The target was an HTH gntR-type domain-containing protein from Streptomycetaceae.

Target sequence: MTAEDLQPYQRIVRDVKDQIRLGRLKVNDKLPSTRELADHYGVAPGTVQRALAELRTEGVVYSHQGRGSFVRESALDAVADPTSQAIKRLEETVAELTERLERLEAGQNERR

Starting nanobody (VHH), numbered sequentially along the chain: ELQLVESGGGLVQAGGSLTVSCAASGFTFSDYVMGWSRQAPGKERELVAGIFRKGSANYADTVKGRFTISRDNAKNTLYLQMNSLKPEDTAMYYCARIHILAILRGDADYWGQGTQVTVSG

Folding the sequences together gives this model.
Amino acid sequence: MTAEDLQPYQRIVRDVKDQIRLGRLKVNDKLPSTRELADHYGVAPGTVQRALAELRTEGVVYSHQGRGSFVRESALDAVADPTSQAIKRLEETVAELTERLERLEAGQNERR
Amino acid sequence: ELQLVESGGGLVQAGGSLTVSCAASGFTFSDYVMGWSRQAPGKERELVAGIFRKGSANYADTVKGRFTISRDNAKNTLYLQMNSLKPEDTAMYYCARIHILAILRGDADYWGQGTQVTVSG
């Protein structure tokens, strides 16, 4: 899907995810207000609220009542592309297996 | 070609005032959040002021009440009025183009070359 095919609220969702991937928007950062976002994107406030609701459903942001929308701790996992997620999972698996092997080798040496 | 060109820096005595400006070209200036960042020797670059498309502004605590950011969308120009200057305001001041979602962190997608502001006394 190209940028020209995206609904207005979907462009906001994509932009939030992109800024998190780029590290320009980090865990617990506050997003600009609904009014600021509506003015910037040239959309109705309801469109911004729809985008925020989508982001909440996807685990990217949370709402703090009376204080706005914030980046959730799990957001990086939620926005990671499939290749980056696969690499991260493989690295974690290799690290775990290496640690297990080291424990087994240490135990063998101490008993034998 | 995208350009941000700062000007108006110089030497000023503590307590004085100075206005720096930034001429923007190569993009639709009125569509972007803009800001001013500064970098003092040996320190990290910090965002001191940001301004939304329609003129709403925010400021770092260290400059709030003393600095005023403004924009003239018809002239593609960004301004920073600096009053009550202190020696610790001495820095290279950079014009920045900022994604709206990055305004609180001050991470720009493009920076100018900077203009030096030196506050003596």
């Amino acid at each position: 899907m190209t940028a020209e095919d995206l609904q207005p609220y979907q462009r906001i969702v994509r932009d939030v995810k992109d800024q998190i991937r780029l590290g320009r928007l980090k865990v617990n950062d506050k997003l600009p207000s609904t009014r600021e976002l509506a003015d910037h994107y040239g959309v109705a406030p309801g469109t911004v609220q729809r985008a925020l609701a989508e982001l909440r459903t996807e685990g990217v942001v949370y709402s703090h009542q009376g204080r706005g929308s914030f980046v959730r701790e799990s957001a990086l996992d939620a926005v990671a592309d499939p290749t980056s997620q696969a690499i991260k999972r493989l690295e974690e698996t290799v690290a775990e297996l290496t640690e297990r092997l080291e424990r087994l080798e240490a135990g063998q040496n101490e008993r034998r | 070609e995208l350009q941000l060109v700062e000007s108006g820096g110089g030497l000023v005595q503590a307590g004085g005032s100075l206005t720096v400006s930034c001429a923007a070209s190569g993009f639709t200036f009125s569509d972007y959040v803009m800001g001013w960042s500064r970098q003092a020797p040996g320190k990290e670059r910090e965002l001191v002021a940001g301004i939304f498309r329609k003129g709403s502004a925010n400021y770092a605590d260290t400059v709030k009440g003393r600095f005023t950011i403004s924009r003239d969308n018809a002239k593609n120009t960004l301004y920073l009025q600096m009053n009550s200057l202190k020696p610790e305001d001495t820095a290279m001041y950079y014009c920045a183009r900022i994604h709206i979602l990055a305004i609180l962190r001050g991470d720009a997608d493009y920076w100018g070359q900077g203009t030096q502001v030196t506050v003596s006394g």

All structures and binding effects below are model predictions, and experiments might show something different.

The first mutant carried F52→G in the binder's CDR2, and predicted affinity fell. F52 had rested against the target's E36, whereas the glycine version could not be placed reliably on the target. Glycine removes the whole ring and loosens the backbone, either of which may have been costly. The starting design was kept.

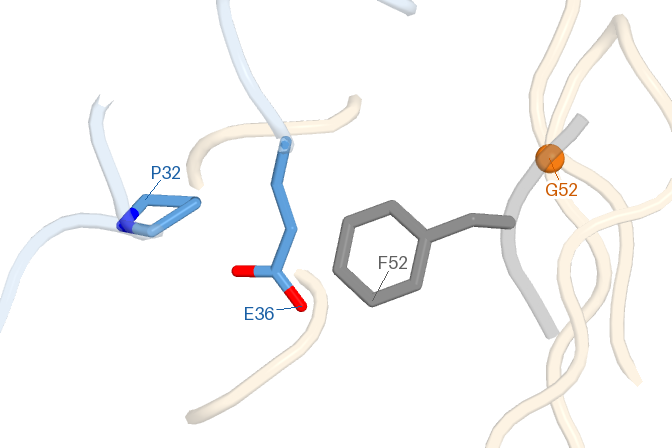
F52→G beside target P32 and E36, with the old side chain in gray, the new residue in orange and the target's residues in blue. In every panel, a dashed line is a polar contact in that particular model; the text goes by what most predictions agree on, which may be fewer bonds.

K54→R in CDR2, with L101→I and A102→N in CDR3, raised predicted affinity. Binder position 54 stayed peripheral, grazing target D39 and now G42. I101 kept leucine's contacts with target D15, V16 and Q19 and also reached L25. Where A102 had only brushed target Q19 and R24, N102 lay against both and hydrogen-bonded to Q19. Nearby, the binder's I103 gained contact with target P32. A closer CDR3 fit and an amide-to-amide hydrogen bond plausibly helped, though no mutation was tested alone. This became the best design so far, and all three mutations were carried forward.

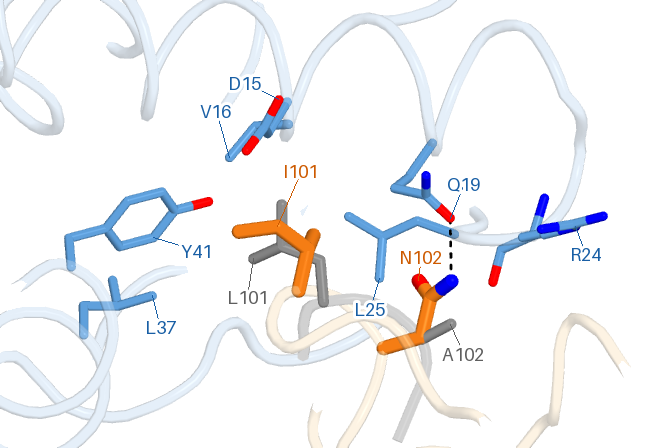
L101→I and A102→N among target residues including D15, V16, Q19, R24 and L25.

The next mutant combined R54→S, I100→V and I101→L, and its predicted affinity dropped below that of the best design so far. S54 met target D39 with a hydrogen bond, V100 in CDR3 added target L37 to isoleucine's contacts with H40 and Y41, and L101 touched the same residues as I101. The losses lay elsewhere: binder N102 no longer packed against target Q19, and binder I103 left target P32. A small rearrangement of CDR3 may have outweighed the local gains. None of these mutations was kept.

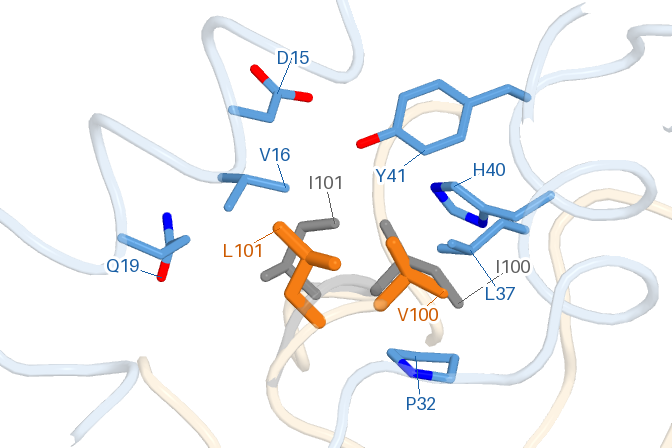
I101→L and I100→V, with target D15, V16, Q19, L37, H40 and Y41.

With I100→S, I101→L and R105→W, all in CDR3, predicted affinity fell sharply. Beforehand, I100 had lain against target H40 and Y41, and R105 had run alongside target K26 and formed a salt bridge with D29. The mutant gave no trustworthy complex to compare and was set aside. Giving up a hydrophobic side chain and a charge pair together was a likely burden, but the effects could not be separated.

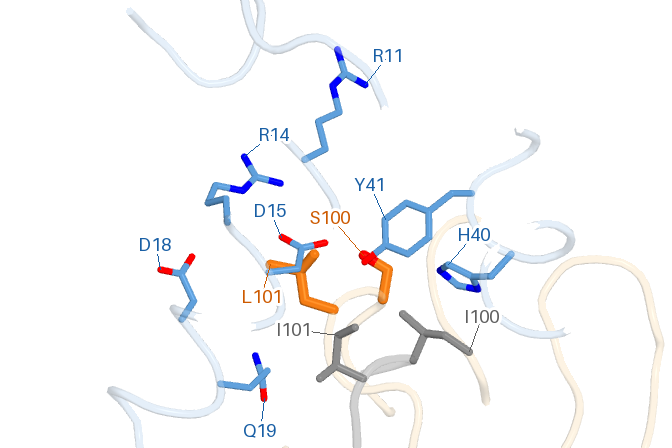
I101→L and I100→S laid onto the earlier design's pose, near target D15, Q19, H40 and Y41.

R54→S and I101→L were then paired with L104→G in CDR3, which lowered predicted affinity. L104 had leaned on target K30, and glycine held no lasting contact. Although S54 hydrogen-bonded to target D39 and L101 added target P32, binder R53 lost its packing against target H40, as did binder N102 against target Q19 and R24. A more flexible CDR3 could have contributed to this wider loosening. The best design so far stood.

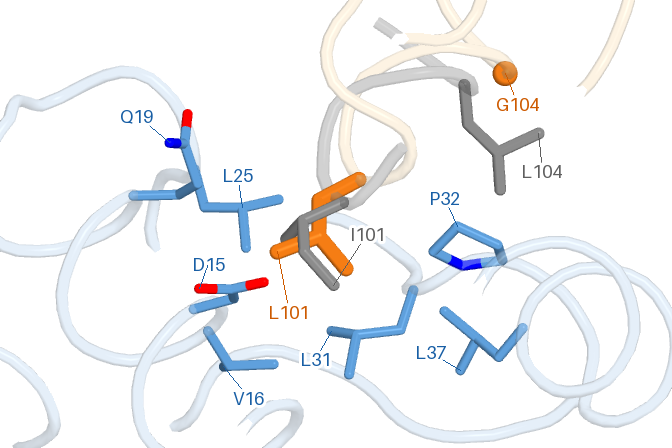
I101→L and L104→G, shown with target V16, Q19, L25, L31 and P32.

For N102→G, L104→N and R105→S, predicted affinity went down. G102 lost asparagine's contacts with target Q19 and R24 and merely skimmed L25. N104 traded packing against target K30 for hydrogen bonds to the backbone of K30 and L31, while S105 exchanged the salt bridge with target D29 for a bond to the backbone of R24. The new hydrogen bonds apparently did not repay what was lost, perhaps because such groups already bond well to water. The mutant was dropped.

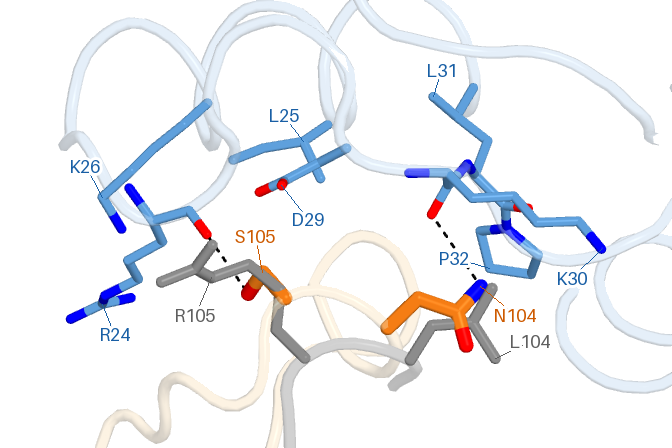
R105→S and L104→N along the target loop containing R24, K26, D29, K30 and L31.

V33→S in CDR1, together with the reversions I101→L and N102→A, brought a large fall in predicted affinity. V33 had made only glancing contact with target H40, and the mutant had no dependable binding geometry. The reversions restored the starting residues, removing the amide that had bonded to target Q19. Serine at 33 may also have weakened support for the binder's own loops, but the contacts did not settle this. Nothing was carried forward.

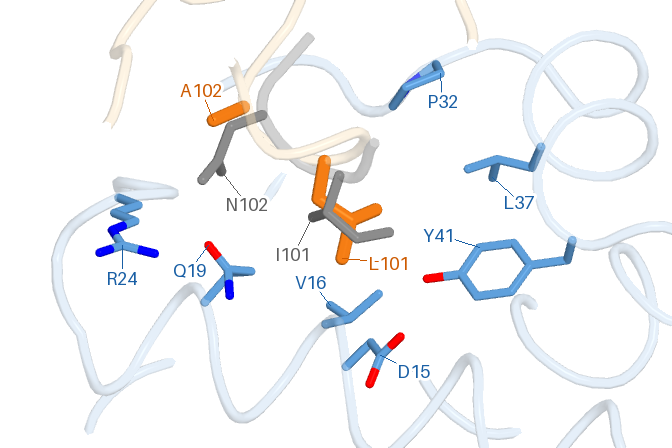
I101→L and N102→A near target D15, V16, Q19 and R24.

L104→F was tried alone, and predicted affinity declined. Leucine had touched target K30, while the ring sat against L31 and P32 instead. Those nonpolar neighbours are reasonable partners for phenylalanine, but in this background reaching them seemed not to make up for leaving K30. The best design so far retained L104.

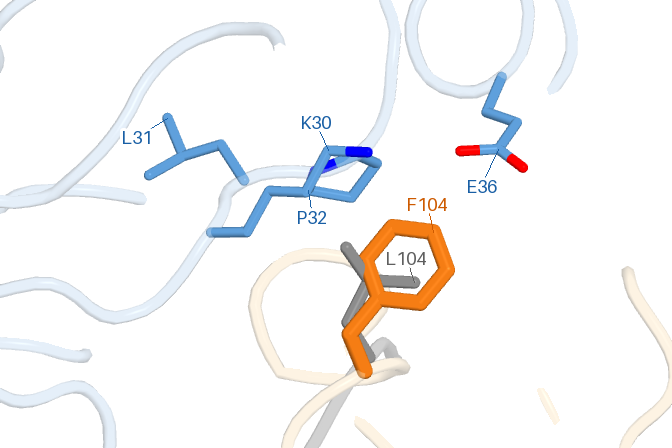
L104→F with target K30, L31, P32 and E36.

Another mutant introduced I100→T, I101→R and N102→D. Predicted affinity fell, and the binder shifted on the target. T100 only grazed target H40, and R101 gave up isoleucine's packing against target D15, V16, Q19 and L25, bonding to Q19 through its own backbone. D102 formed a salt bridge with target R24. Binder F52 picked up target P32, D39 and H40, but binder H99 left target D15 and Q19, and binder I103 left P32. Polar and charged replacements for the two isoleucines probably suited this partly hydrophobic surface poorly, and the mutant was not retained.

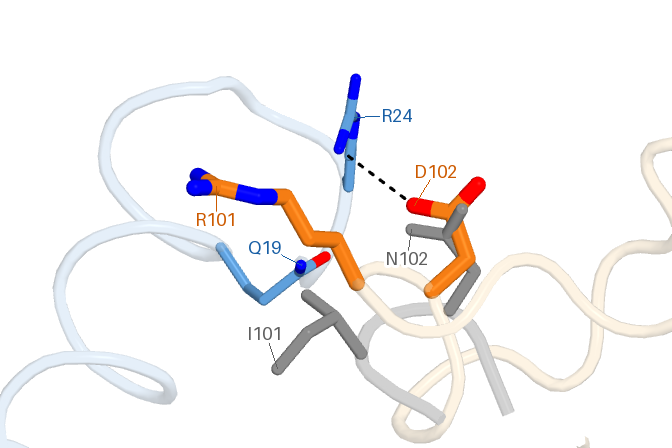
I101→R and N102→D beside target Q19 and R24, with the old binder laid onto the new pose.

L104→S, R105→K and D109→H in CDR3 reduced predicted affinity. S104 replaced packing against target K30 with a hydrogen bond to its backbone. K105 preserved the salt bridge to target D29 and bonded to the backbone of R24, but placed its positive charge near that of K26. H109 still touched target R24, without the salt bridge that D109 had made. Lost packing and poorer charge pairing were both plausible causes, and the best design so far was unchanged.

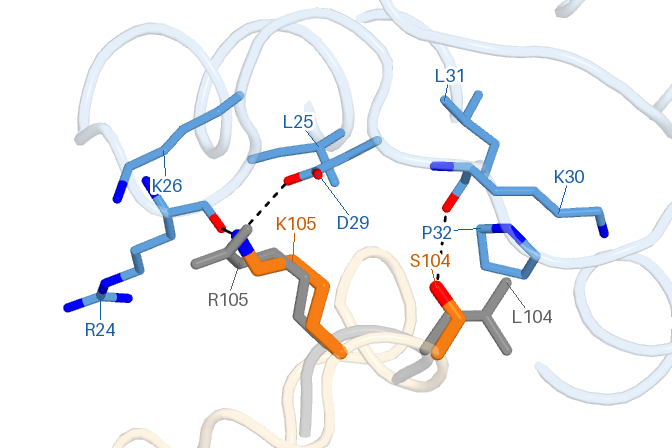
R105→K and L104→S next to target R24, K26, D29 and K30.

After I101→M, N102→Y and R105→Y, predicted affinity plunged. The replaced residues had supplied packing around target V16 and L25, the hydrogen bond to Q19 and the salt bridge to D29. No credible bound arrangement emerged for the mutant, which was discarded. A longer side chain at 101 and a bulky ring at 102 may have been hard to accommodate together, and tyrosine at 105 offered no positive charge.

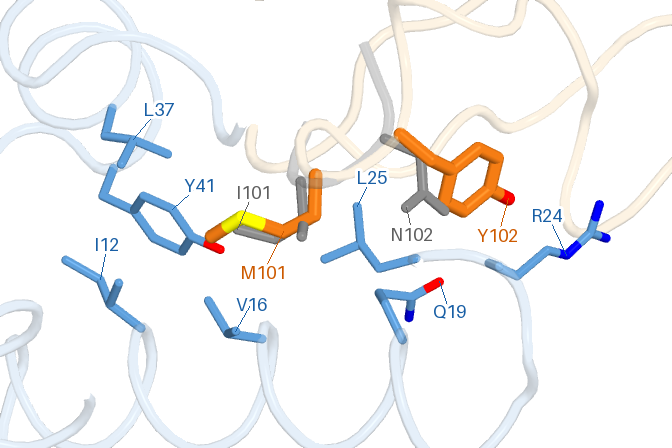
I101→M and N102→Y amid target V16, Q19, R24, L25 and Y41.

D31→Q in CDR1 was combined with L104→Q and D109→Y, and predicted affinity decreased. The backbone of D31 had hydrogen-bonded to target H40, which Q31 scarcely reached. Q104 still rested on target K30, but Y109 made no sustained contact in place of the salt bridge to target R24. Both mutants that removed D109 had lost ground, suggesting that its charge was useful, although each had also made position 104 polar. These mutations were left behind.

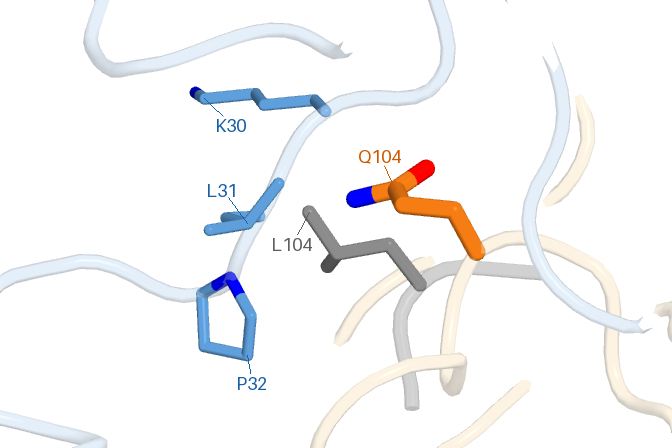
L104→Q beside target K30, L31 and P32.

The single mutation I100→E sent predicted affinity steeply down. Isoleucine had packed against the rings of target H40 and Y41, and with glutamate the binder's position became uncertain. The cost of stripping water from a carboxylate to fit this spot was a likely reason, perhaps compounded by the acidic E36 and D39 on the same target helix. Glutamate was not adopted.

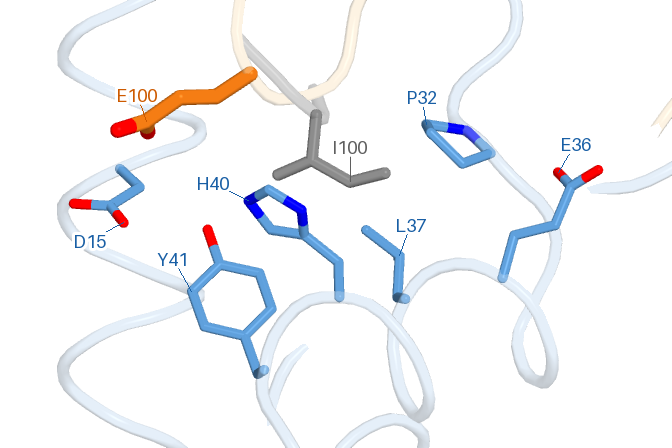
I100→E with target E36, L37, H40 and Y41 among the surrounding residues.

With R54→K, I100→V and L104→F, predicted affinity rose. K54, the starting residue again, lightly touched target D39. V100 contacted target L37 as well as H40 and Y41, and F104 now covered target K30 together with L31 and P32. Binder H99 gained a hydrogen bond to target D15 and binder D107 met target R24, while binder I103 lost P32. L104→F alone had been unfavorable, and I100→V had appeared in a losing combination, so the benefit seemed to depend on context. Possibly the smaller valine let CDR3 settle so that the ring could keep K30. This mutant became the best design so far, carrying K54, V100, I101, N102 and F104.

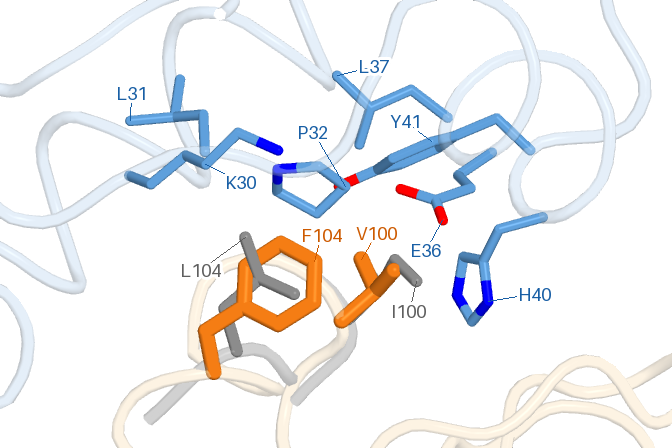
I100→V and L104→F, with target K30, L31, P32, L37, H40 and Y41.

R105→S on that background left predicted affinity about level. Arginine's packing against target K26 and D29 and its salt bridge to D29 gave way to a serine hydrogen bond with the backbone of target R24. The salt bridge may have been worth little so close to the positive K26, or the new bond may have compensated. This also hinted that the earlier fall involving S105 owed more to the mutations at 102 and 104, though the background differed. R105 stayed.

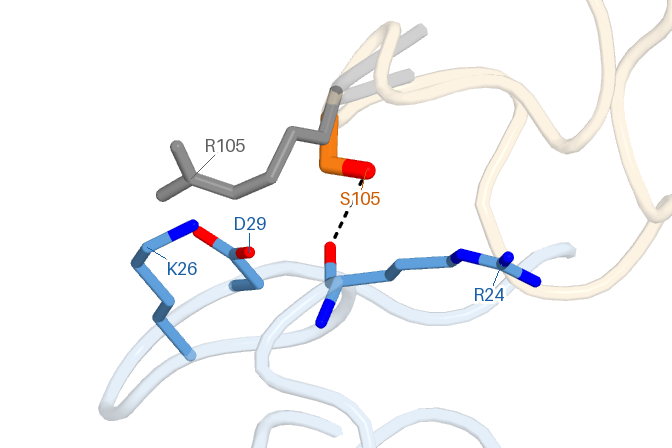
R105→S near target R24, K26 and D29.

R53→Y in CDR2, with V100→S and D107→W in CDR3, cut predicted affinity heavily. R53 had lain against target H40 and bonded to its backbone, V100 had met target L37, H40 and Y41, and D107 had touched target R24. The mutant could not be positioned with any certainty and was rejected. As in the other mutant with S100, lost nonpolar contact was a suspect, but either new aromatic residue could also have interfered.

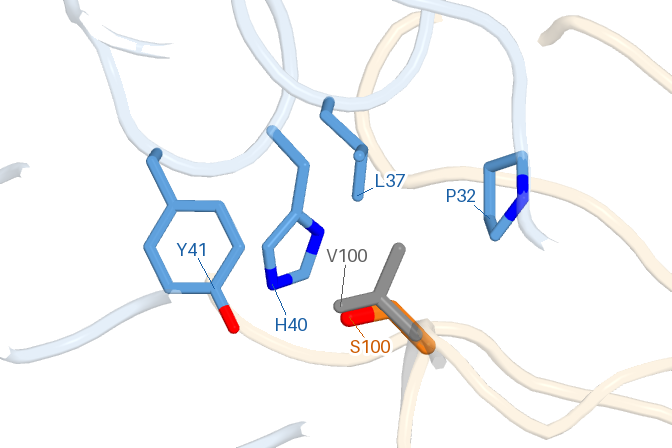
V100→S laid onto the earlier design's pose, beside target P32, L37, H40 and Y41.

N102→Q was made on its own, and predicted affinity fell by a wide margin. Asparagine had fitted against target Q19 and R24 and hydrogen-bonded to Q19, while glutamine yielded no reliable complex. Since both carry an amide and differ by just one methylene, the position appeared sensitive to side-chain length or to the loop shape that asparagine permits. N102 was kept.

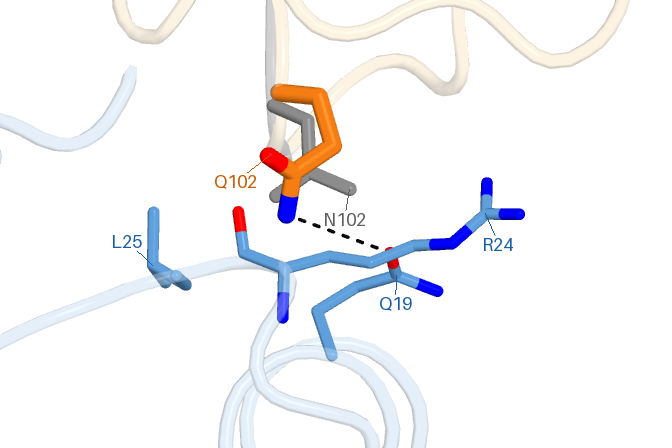
N102→Q next to target Q19, R24 and L25.

V100→Y, also on its own, lifted predicted affinity. Tyrosine kept valine's contacts with target L37, H40 and Y41 and added a hydrogen bond to Y41. In CDR2, F52 gained target D39 and H40, and the backbone of R53 bonded to D39. In exchange, R53 stopped packing against H40 and binder H99 lost its contacts with target D15. The ring probably suited this aromatic and aliphatic patch by preserving nonpolar contact while carrying a group able to hydrogen-bond. Y100 was carried forward.

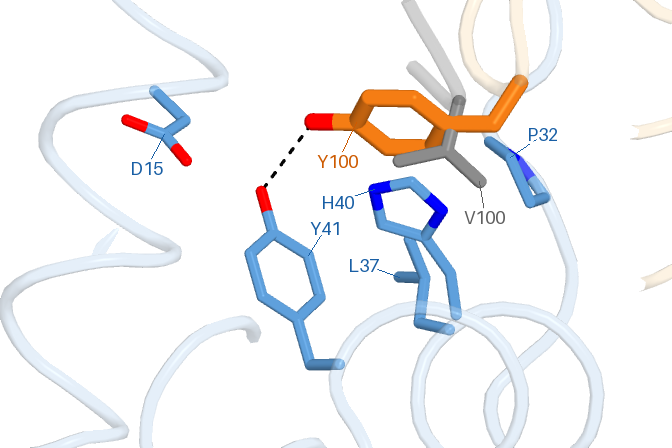
V100→Y with target D15, P32, L37, H40 and Y41.

That mutant was the best design overall, with predicted affinity far above the start and a modelled interface of moderate confidence. Its net mutations, all in CDR3, were I100→Y, L101→I, A102→N and L104→F.

Final sequence: ELQLVESGGGLVQAGGSLTVSCAASGFTFSDYVMGWSRQAPGKERELVAGIFRKGSANYADTVKGRFTISRDNAKNTLYLQMNSLKPEDTAMYYCARIHYINIFRGDADYWGQGTQVTVSG

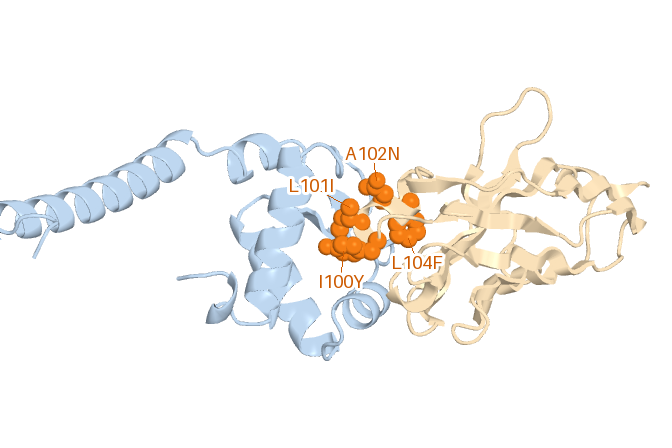
The whole final complex, with the target in pale blue, the binder in pale orange and the side chains that differ from the start as orange spheres.

Against this target, the predictions favored a CDR3 with substantial nonpolar contact. Binder position 100 did best with tyrosine against target L37, H40 and Y41, and also accommodated isoleucine or valine. Isoleucine was favored at 101, finally lying against target Q19, R24, L25 and P32, although it was never tested in isolation. At 102, asparagine beside target R24 was strongly preferred to glutamine. Position 104 favored a hydrophobic side chain that stayed on target K30, with phenylalanine coming out ahead only in combination with other mutations.

Around that core, the predictions favored keeping the binder's F52 ring against the target helix bearing E36, D39 and H40, where CDR2 residues 53 to 56 and N58 supplied hydrogen bonds in the final model. An acidic residue at binder position 109, opposite target R24, also appeared useful, whereas position 105 accepted serine about as well as arginine. The clearest things to avoid were glutamate at 100, glutamine at 102 and glycine at 52. Combinations that put small polar residues at 100, or glycine or polar residues at 104, also lowered predicted affinity, even when they made new hydrogen bonds.